Q: What chemical problem does this site pose for a binder?

A: The target is a LexA repressor DNA-binding domain-containing protein from Hyphomicrobiales. The site mixes greasy and charged chemistry: phenylalanines lie on a helical surface among acidic side chains, with arginines nearby. A binder has to cover the rings while accommodating both kinds of charge.

Q: The target sequence is MTGGLTHQQADTLRFIQAFITESGGAGPSYDEIKDALGLASKSGVNRLLKALEERGRIRRLPHRARAIEIIRGV

The starting binder, a nanobody, is QVQLVESGGGLVQAGGSLRLSCAASGLTESIFYMGWFRQAPGKEREFVAAIFLSGITGYADSVKGRFTISRDNSKNTQYLQMNSLKPEDTAVYYCAAKARSPYRPGSVEYYWGQGTQVTVSS

Predicted starting complex, target first:
């Protein structure tokens, strides 16, 4: 168990963290997540992000570009 | 301003290997992401592989286990080692880079090379 996440969910979270750190604060786009994880569609990305949100690991700001944030201290 | 130049493409038989290189020049200090995309005739450009400054890598499922992306930090050059090549890998391969925006925190600047042809014969 990787902190109660599936391996794919944990990889997704790790990618989001790395992207935000290296970009100087920009969240990755859904296409960037899709491409980095090798997923066929953005709907698969959305399901992964919903799972991470439900587990309190990320938040998403509606109507904003690159608005995925990591929730710290959980 | 960043410029990207690809090299290393060519013709190879199925099962063979090629190593692509991409050299970045210009204002390279802001680059945080380097990667490869490819486009076969009649198809959309698709993601192949990426590497971050931290060394984290991502691969398309179609190339996992066969392709390896790496980076020479001293020369701002990245490499794509392509092993066990298949005719389906035939495409123009494009180097890509993403850099921090100097003007808008939370924005990303995108750069593309001009592409290098890879042809895999059966």
């Amino acid at each position: 168990m990787t902190g109660g996440l599936t391996h794919q969910q944990a990889d997704t979270l790790r990618f989001i963290q790395a992207f935000i750190t290296e970009s100087g604060g920009a969240g990755p786009s859904y296409d960037e997540i899709k491409d980095a994880l090798g997923l066929a569609s953005k709907s698969g990305v959305n399901r992964l992000l919903k799972a991470l949100e439900e587990r309190g690991r990320i938040r998403r700001l509606p109507h904003r570009a690159r608005a995925i944030e990591i929730i710290r201290g959980v | 301003q960043v410029q990207l130049v690809e090299s290393g493409g060519g013709l190879v038989q199925a099962g063979g290997s090629l190593r692509l290189s991409c050299a970045a020049s210009g204002l390279t200090e802001s680059i945080f992401y380097m990667g490869w995309f490819r486009q076969a005739p009649g198809k959309e450009r698709e993601f192949v592989a990426a590497i971050f400054l931290s060394g984290i890598t991502g691969y398309a499922d179609s190339v996992k286990g066969r392709f390896t992306i790496s980076r020479d930090n001293s020369k701002n050059t990245q490499y794509l080692q392509m092993n066990s090549l298949k005719p389906e890998d035939t495409a123009v391969y494009y180097c890509a880079a993403k850099a921090r925006s100097p003007y808008r925190p939370g924005s990303v600047e995108y750069y593309w090379g001009q592409g290098t042809q890879v042809t895999v014969s059966s």

What kind of evidence is there?

A: Every structure and every verdict on binding here is computed, not measured. Residues are numbered sequentially along each chain, not by an antibody scheme. Each variant is compared with the parent, the best design up to that point.

Q: What does G106Y, in the binder's CDR3, do?

A: It is expected to enhance affinity. Glycine only grazes the target's G24, G25, A26 and R66, whereas tyrosine rests against the target's R64. An aromatic ring makes a good surface for arginine's long side chain, which may explain the gain. This variant becomes the parent.

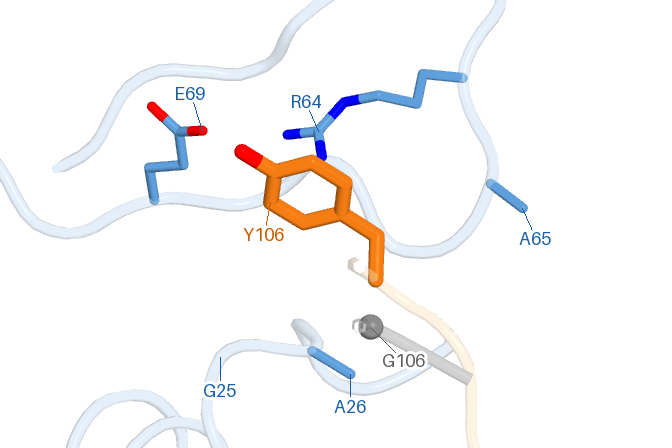
G106Y near the target's G25, A26, R64, A65 and E69, with the old side chain gray, the new one orange and target residues blue. These views use one predicted model apiece and draw its polar contacts as dashes; the text goes by what most predictions agree on, which may be fewer bonds.

Q: And I56V, in CDR2?

A: Predicted affinity is essentially unchanged. Both side chains lie against the target's F15, so isoleucine's extra carbon seems to add little here. The parent keeps I56.

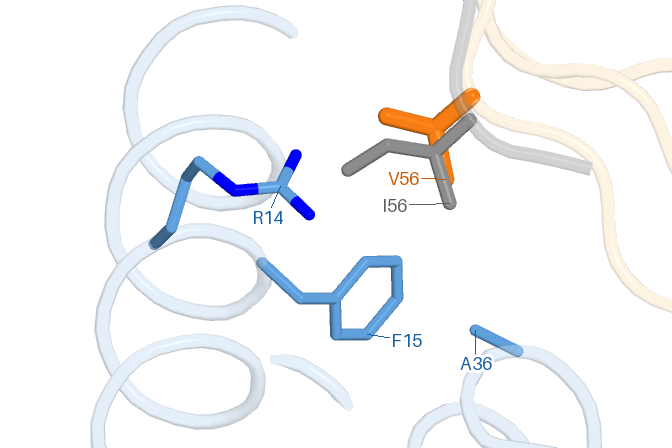
I56V with the target's R14, F15 and A36.

Q: What about Y110D, in CDR3?

A: The expectation is enhanced affinity. Tyrosine's hydrogen bond to the target's R66 disappears, and aspartate sits near the target's E32, a like charge. The pose shifts, and the binder's L53 loses contact with the target's E22. These look like costs, so the contacts do not explain the gain. D110 joins Y106 in the parent.

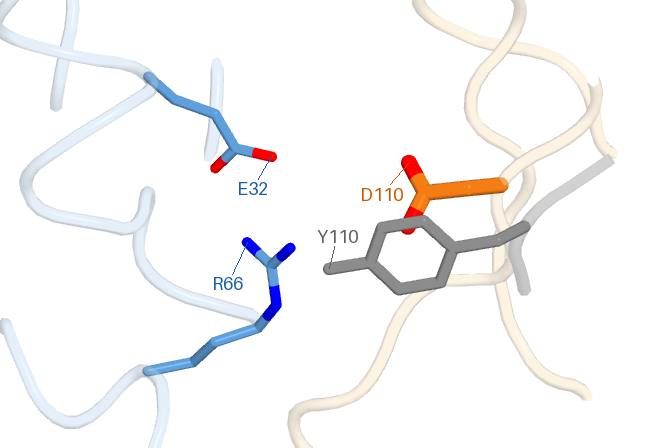
Y110D with the target's E32 and R66.

Q: How does Y33E, in CDR1, fare?

A: Affinity is expected to stay about level. Tyrosine's contact with the target's F15 is lost, and glutamate lands near the similarly charged target residue D11. However, the binder repositions and its K98 gains a hydrogen bond to the target's Q8, possibly offsetting those costs. Y33 stays.

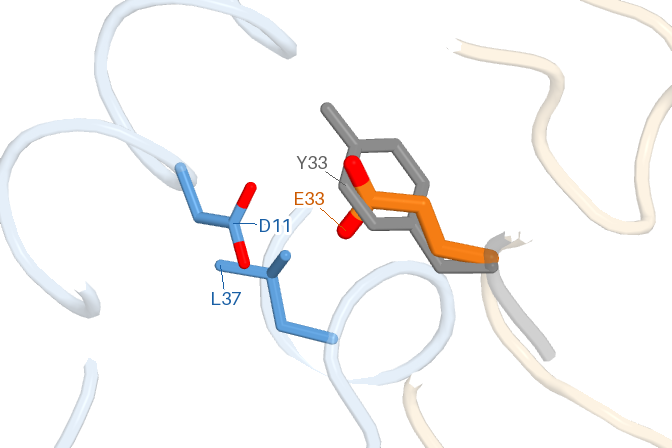
Y33E with the target's D11 and L37, the old binder superimposed on the new pose.

Q: What happens with K98R, in CDR3?

A: It is expected to reduce affinity sharply. Lysine lies against the target's F19 and E32 and forms a salt bridge with that glutamate, despite the target's positive R66 nearby. With arginine, the binder cannot be placed reliably. Charge alone seems insufficient, perhaps because the broader tip fits poorly. The change is dropped.

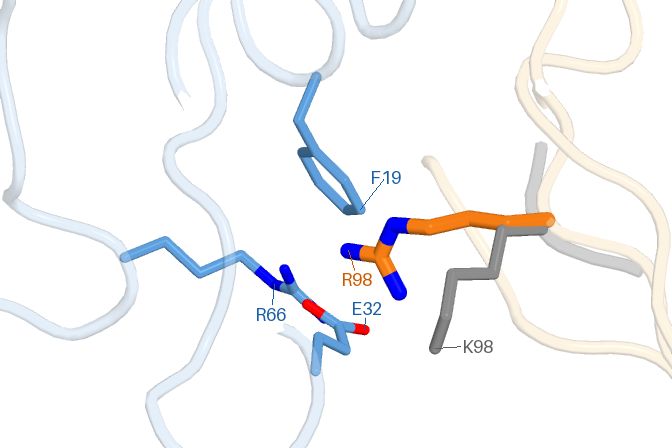
K98R with the target's F19, E32 and R66, the variant overlaid on the parent's pose.

Q: And Y59N, in CDR2?

A: No real difference in affinity is predicted. Either residue merely skims the target's D35, A36 and G38, suggesting a peripheral position. The binder's V108 picks up contact with the target's F19, to no evident benefit. The parent keeps Y59.

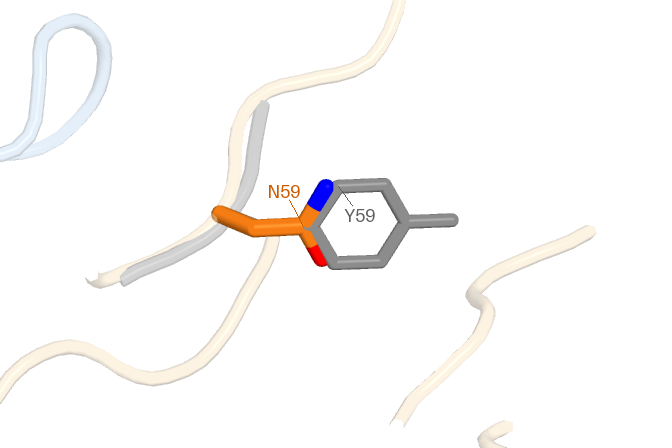
Y59N, with no target residue near enough to be shown.

Q: What does F32L, in CDR1, do?

A: A large reduction in affinity is expected. The binder's phenylalanine nestles against the target's F19, E22 and S23, and leucine leaves the complex without a dependable arrangement. Leucine is hydrophobic too, so the ring's size and flat face probably matter. F32 is retained.

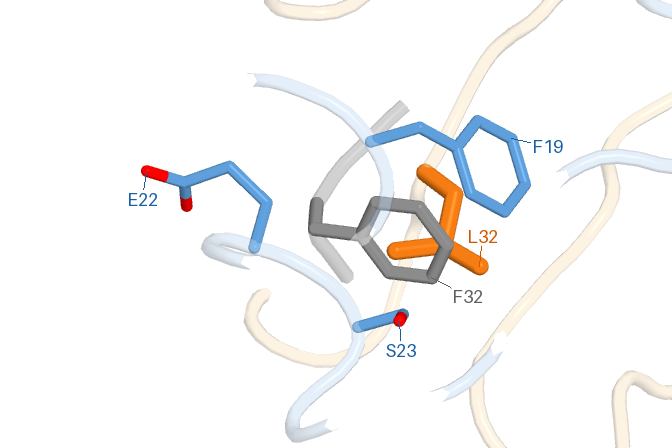
F32L with the target's F19, E22 and S23.

Q: What about Y33F, in CDR1?

A: This is expected to reduce affinity. Tyrosine rests on the target's F15, but phenylalanine hardly reaches it, and the pose moves. The hydroxyl may help position the ring, although the neutral result with glutamate shows that tyrosine is not indispensable. The parent is unchanged.

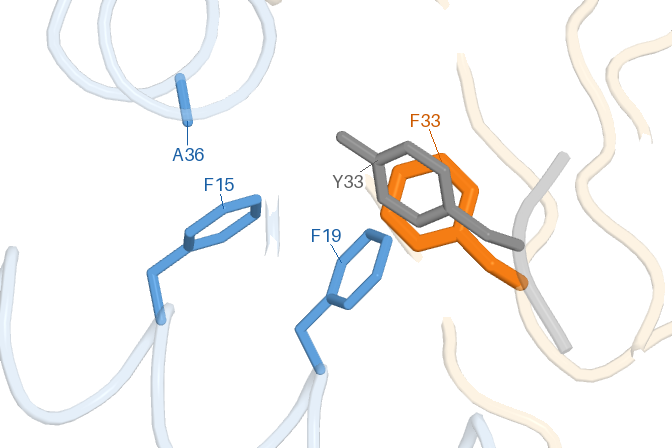
Y33F with the target's F15, F19 and A36.

Q: How does S107R, in CDR3, fare?

A: Predicted affinity falls. Serine brushes the target's A26 and R66, while arginine finds no lasting partner and the binder shifts. A bulky positive group may be unwelcome so near R66. Serine stays.

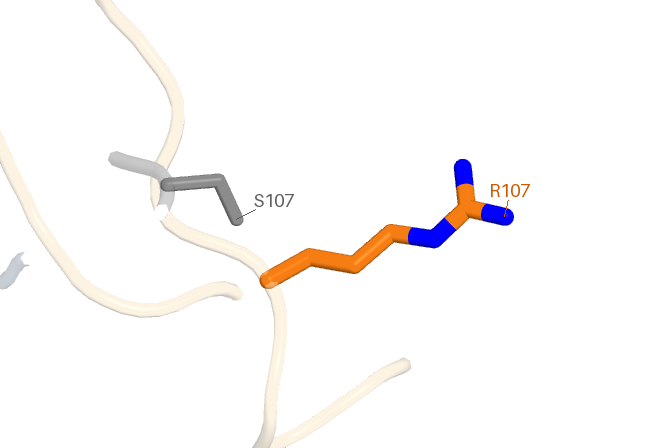
S107R with the old binder superimposed on the new pose and no target residue close enough to show.

Q: And K98M, in CDR3?

A: Affinity is expected to drop steeply. Methionine resembles lysine's greasy stem but cannot form the salt bridge to the target's E32, and no trustworthy pose emerges. Together with arginine's result, this suggests the position needs both a positive charge and a slender shape. K98 stays.

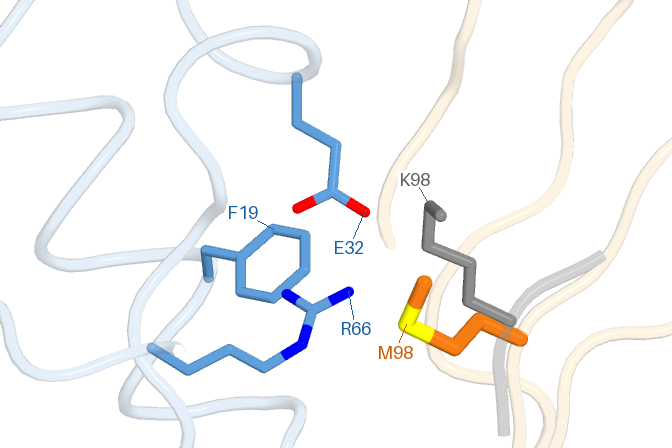
K98M with the target's F19, E32 and R66, the variant overlaid on the parent's pose.

Q: What happens with R100K, in CDR3?

A: It is expected to leave affinity much as it is. Arginine donates a hydrogen bond to the backbone of the target's E22 and leans on S23. Lysine keeps only the S23 contact, so that bond appears dispensable when a long, positive side chain remains. The parent keeps arginine.

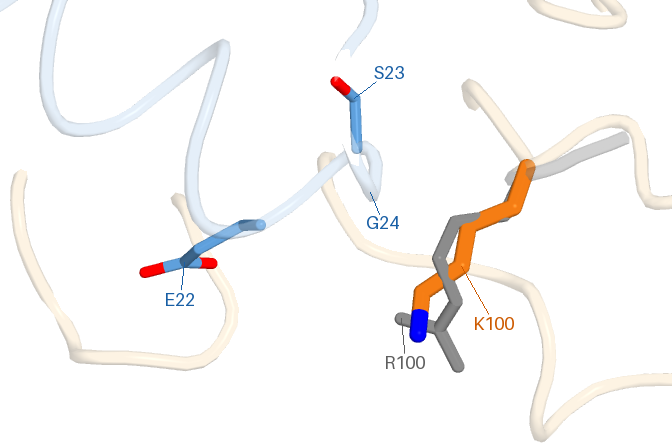
R100K with the target's E22, S23 and G24.

Q: What does S54T, in CDR2, do?

A: Reduced affinity is the prediction. Serine hydrogen-bonds to the target's E22 through both backbone and side chain, whereas threonine holds no consistent contact with the target. Its added methyl may disturb a close-fitting arrangement. The change is not kept.

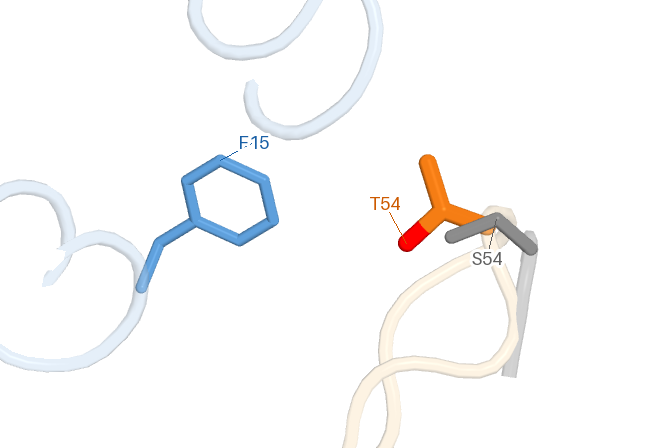
S54T with the target's F15, the old binder superimposed on the new pose.

Q: What about F32I, in CDR1?

A: It is expected to reduce affinity greatly. The ring that covers the target's F19, E22 and S23 is gone, and the binder's placement becomes uncertain. As with leucine, a branched aliphatic chain seems a poor substitute for an aromatic face. F32 remains.

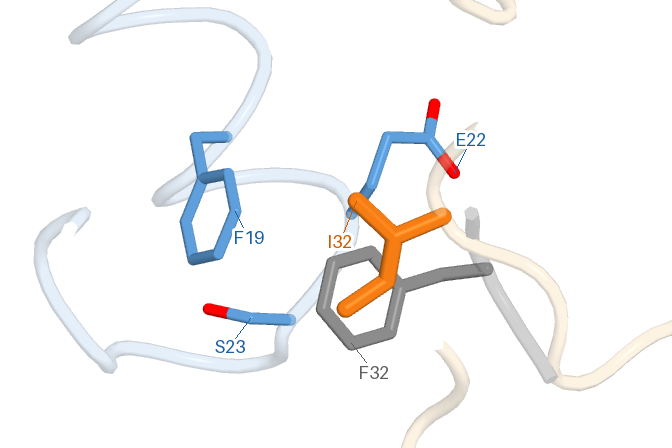
F32I with the target's F19, E22 and S23.

Q: And V108S, in CDR3?

A: Expected affinity plunges. Valine sits against the target's R66, and with serine there is no convincing pose. Arginine has a hydrocarbon stretch behind its charge, which valine probably covers better than a small polar group can. The parent keeps V108.

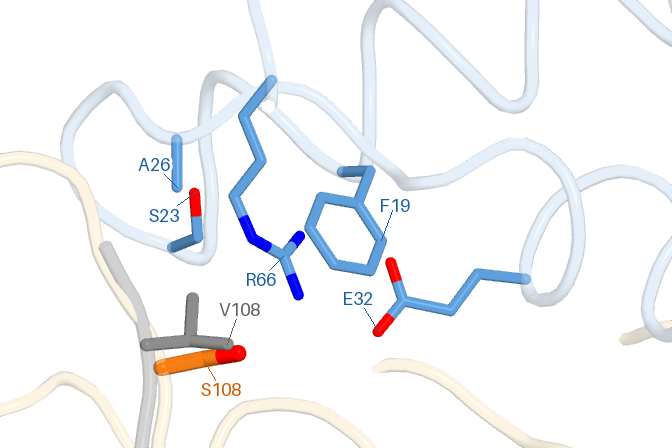
V108S with the target's F19, S23, A26, E32 and R66.

Q: How does S54N, in CDR2, fare?

A: The change is expected to reduce affinity. Asparagine preserves serine's hydrogen bonding to the target's E22 and also presses against that residue, so the contacts offer no explanation. Its extra bulk may carry a cost. Serine stays.

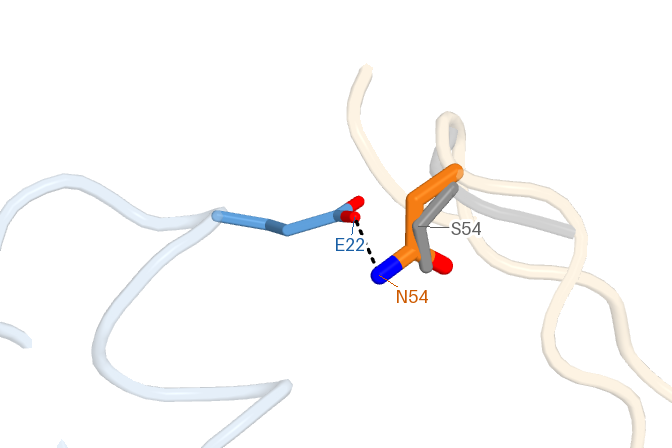
S54N with the target's E22.

Q: And S54Y, at the same position?

A: Lower affinity is expected. Tyrosine gives up the hydrogen bonds and only glances off the target's E22. Threonine, asparagine and tyrosine are all larger than serine, which points to a preference for small size. The parent keeps S54.

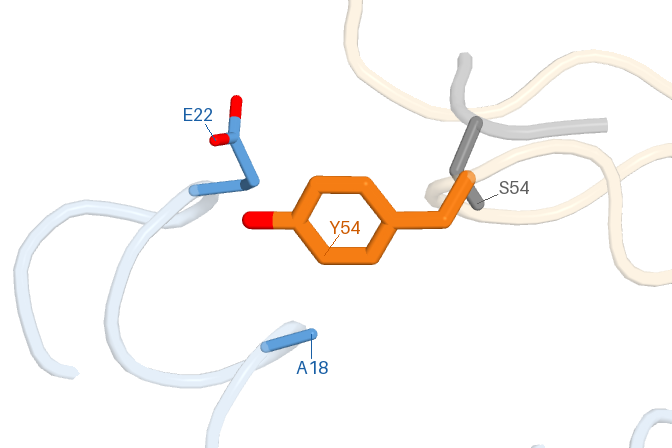
S54Y with the target's A18 and E22, the old binder superimposed on the new pose.

Q: What happens with R100T, in CDR3?

A: A severe loss of affinity is predicted. Threonine still meets the target's S23, but the hydrogen bond to the E22 backbone goes and the pose changes. Lysine loses that bond harmlessly, so the likelier cause is lost length, lost charge or both. R100 is retained.

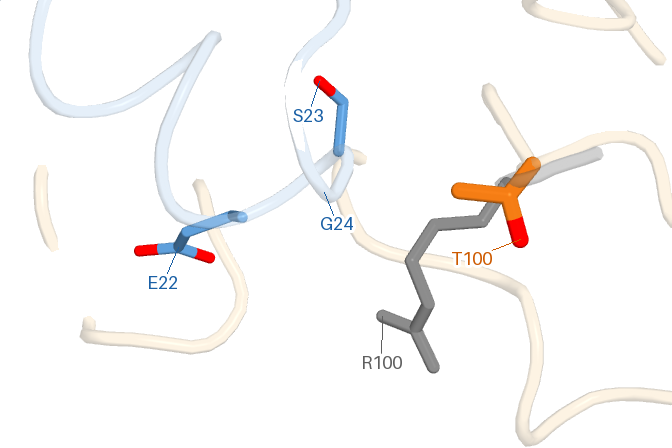
R100T with the target's E22, S23 and G24.

Q: What does F52L, in CDR2, do?

A: It is expected to enhance affinity substantially. Leucine occupies the same patch as phenylalanine, against the target's F15, A18, F19 and E22. Meanwhile, the binder's L53 regains contact with the target's E22, and its I56 meets the target's R14. The smaller side chain may let the whole loop settle more snugly. This variant becomes the parent.

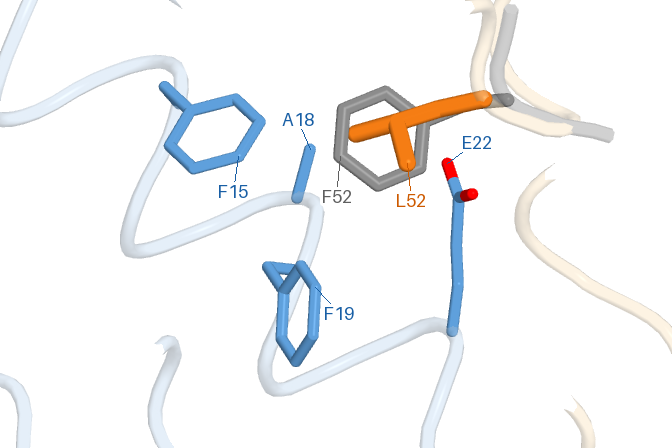
F52L with the target's F15, A18, F19 and E22.

Q: Which design is best overall?

A: The one combining G106Y, Y110D and F52L. Its interface is modelled with confidence, and its expected affinity is far above that of the start.

Its sequence is QVQLVESGGGLVQAGGSLRLSCAASGLTESIFYMGWFRQAPGKEREFVAAILLSGITGYADSVKGRFTISRDNSKNTQYLQMNSLKPEDTAVYYCAAKARSPYRPYSVEDYWGQGTQVTVSS

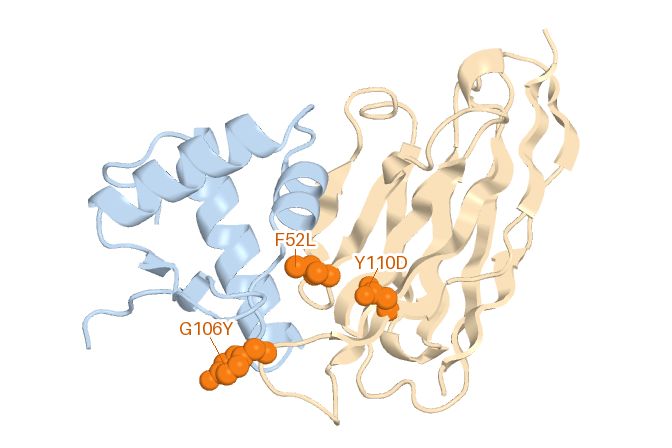
The whole final complex, with the target pale blue, the binder pale orange and the side chains that differ from the start as orange spheres.

Q: What does this target want from a binder?

A: The predictions favor close hydrophobic coverage of the target's helix from F15 to S23, with shape chosen position by position: an aromatic ring at binder position 32, but leucine over phenylalanine at 52. Around the target's E22 and S23, they favor a small, hydrogen-bonding serine at binder position 54 and a long, positive side chain at 100.

The binder's K98 supplies a slender cation for the target's E32, while its Y106 and V108 cover the target's R64 and R66, respectively. Aspartate is preferred to tyrosine at binder position 110, for unclear reasons. Positions 56 and 59 tolerate the changes tried.

On the binder, the predictions argue against aliphatic replacements at 32, phenylalanine at 33, larger residues at 54, arginine or methionine at 98, threonine at 100, arginine at 107 and serine at 108.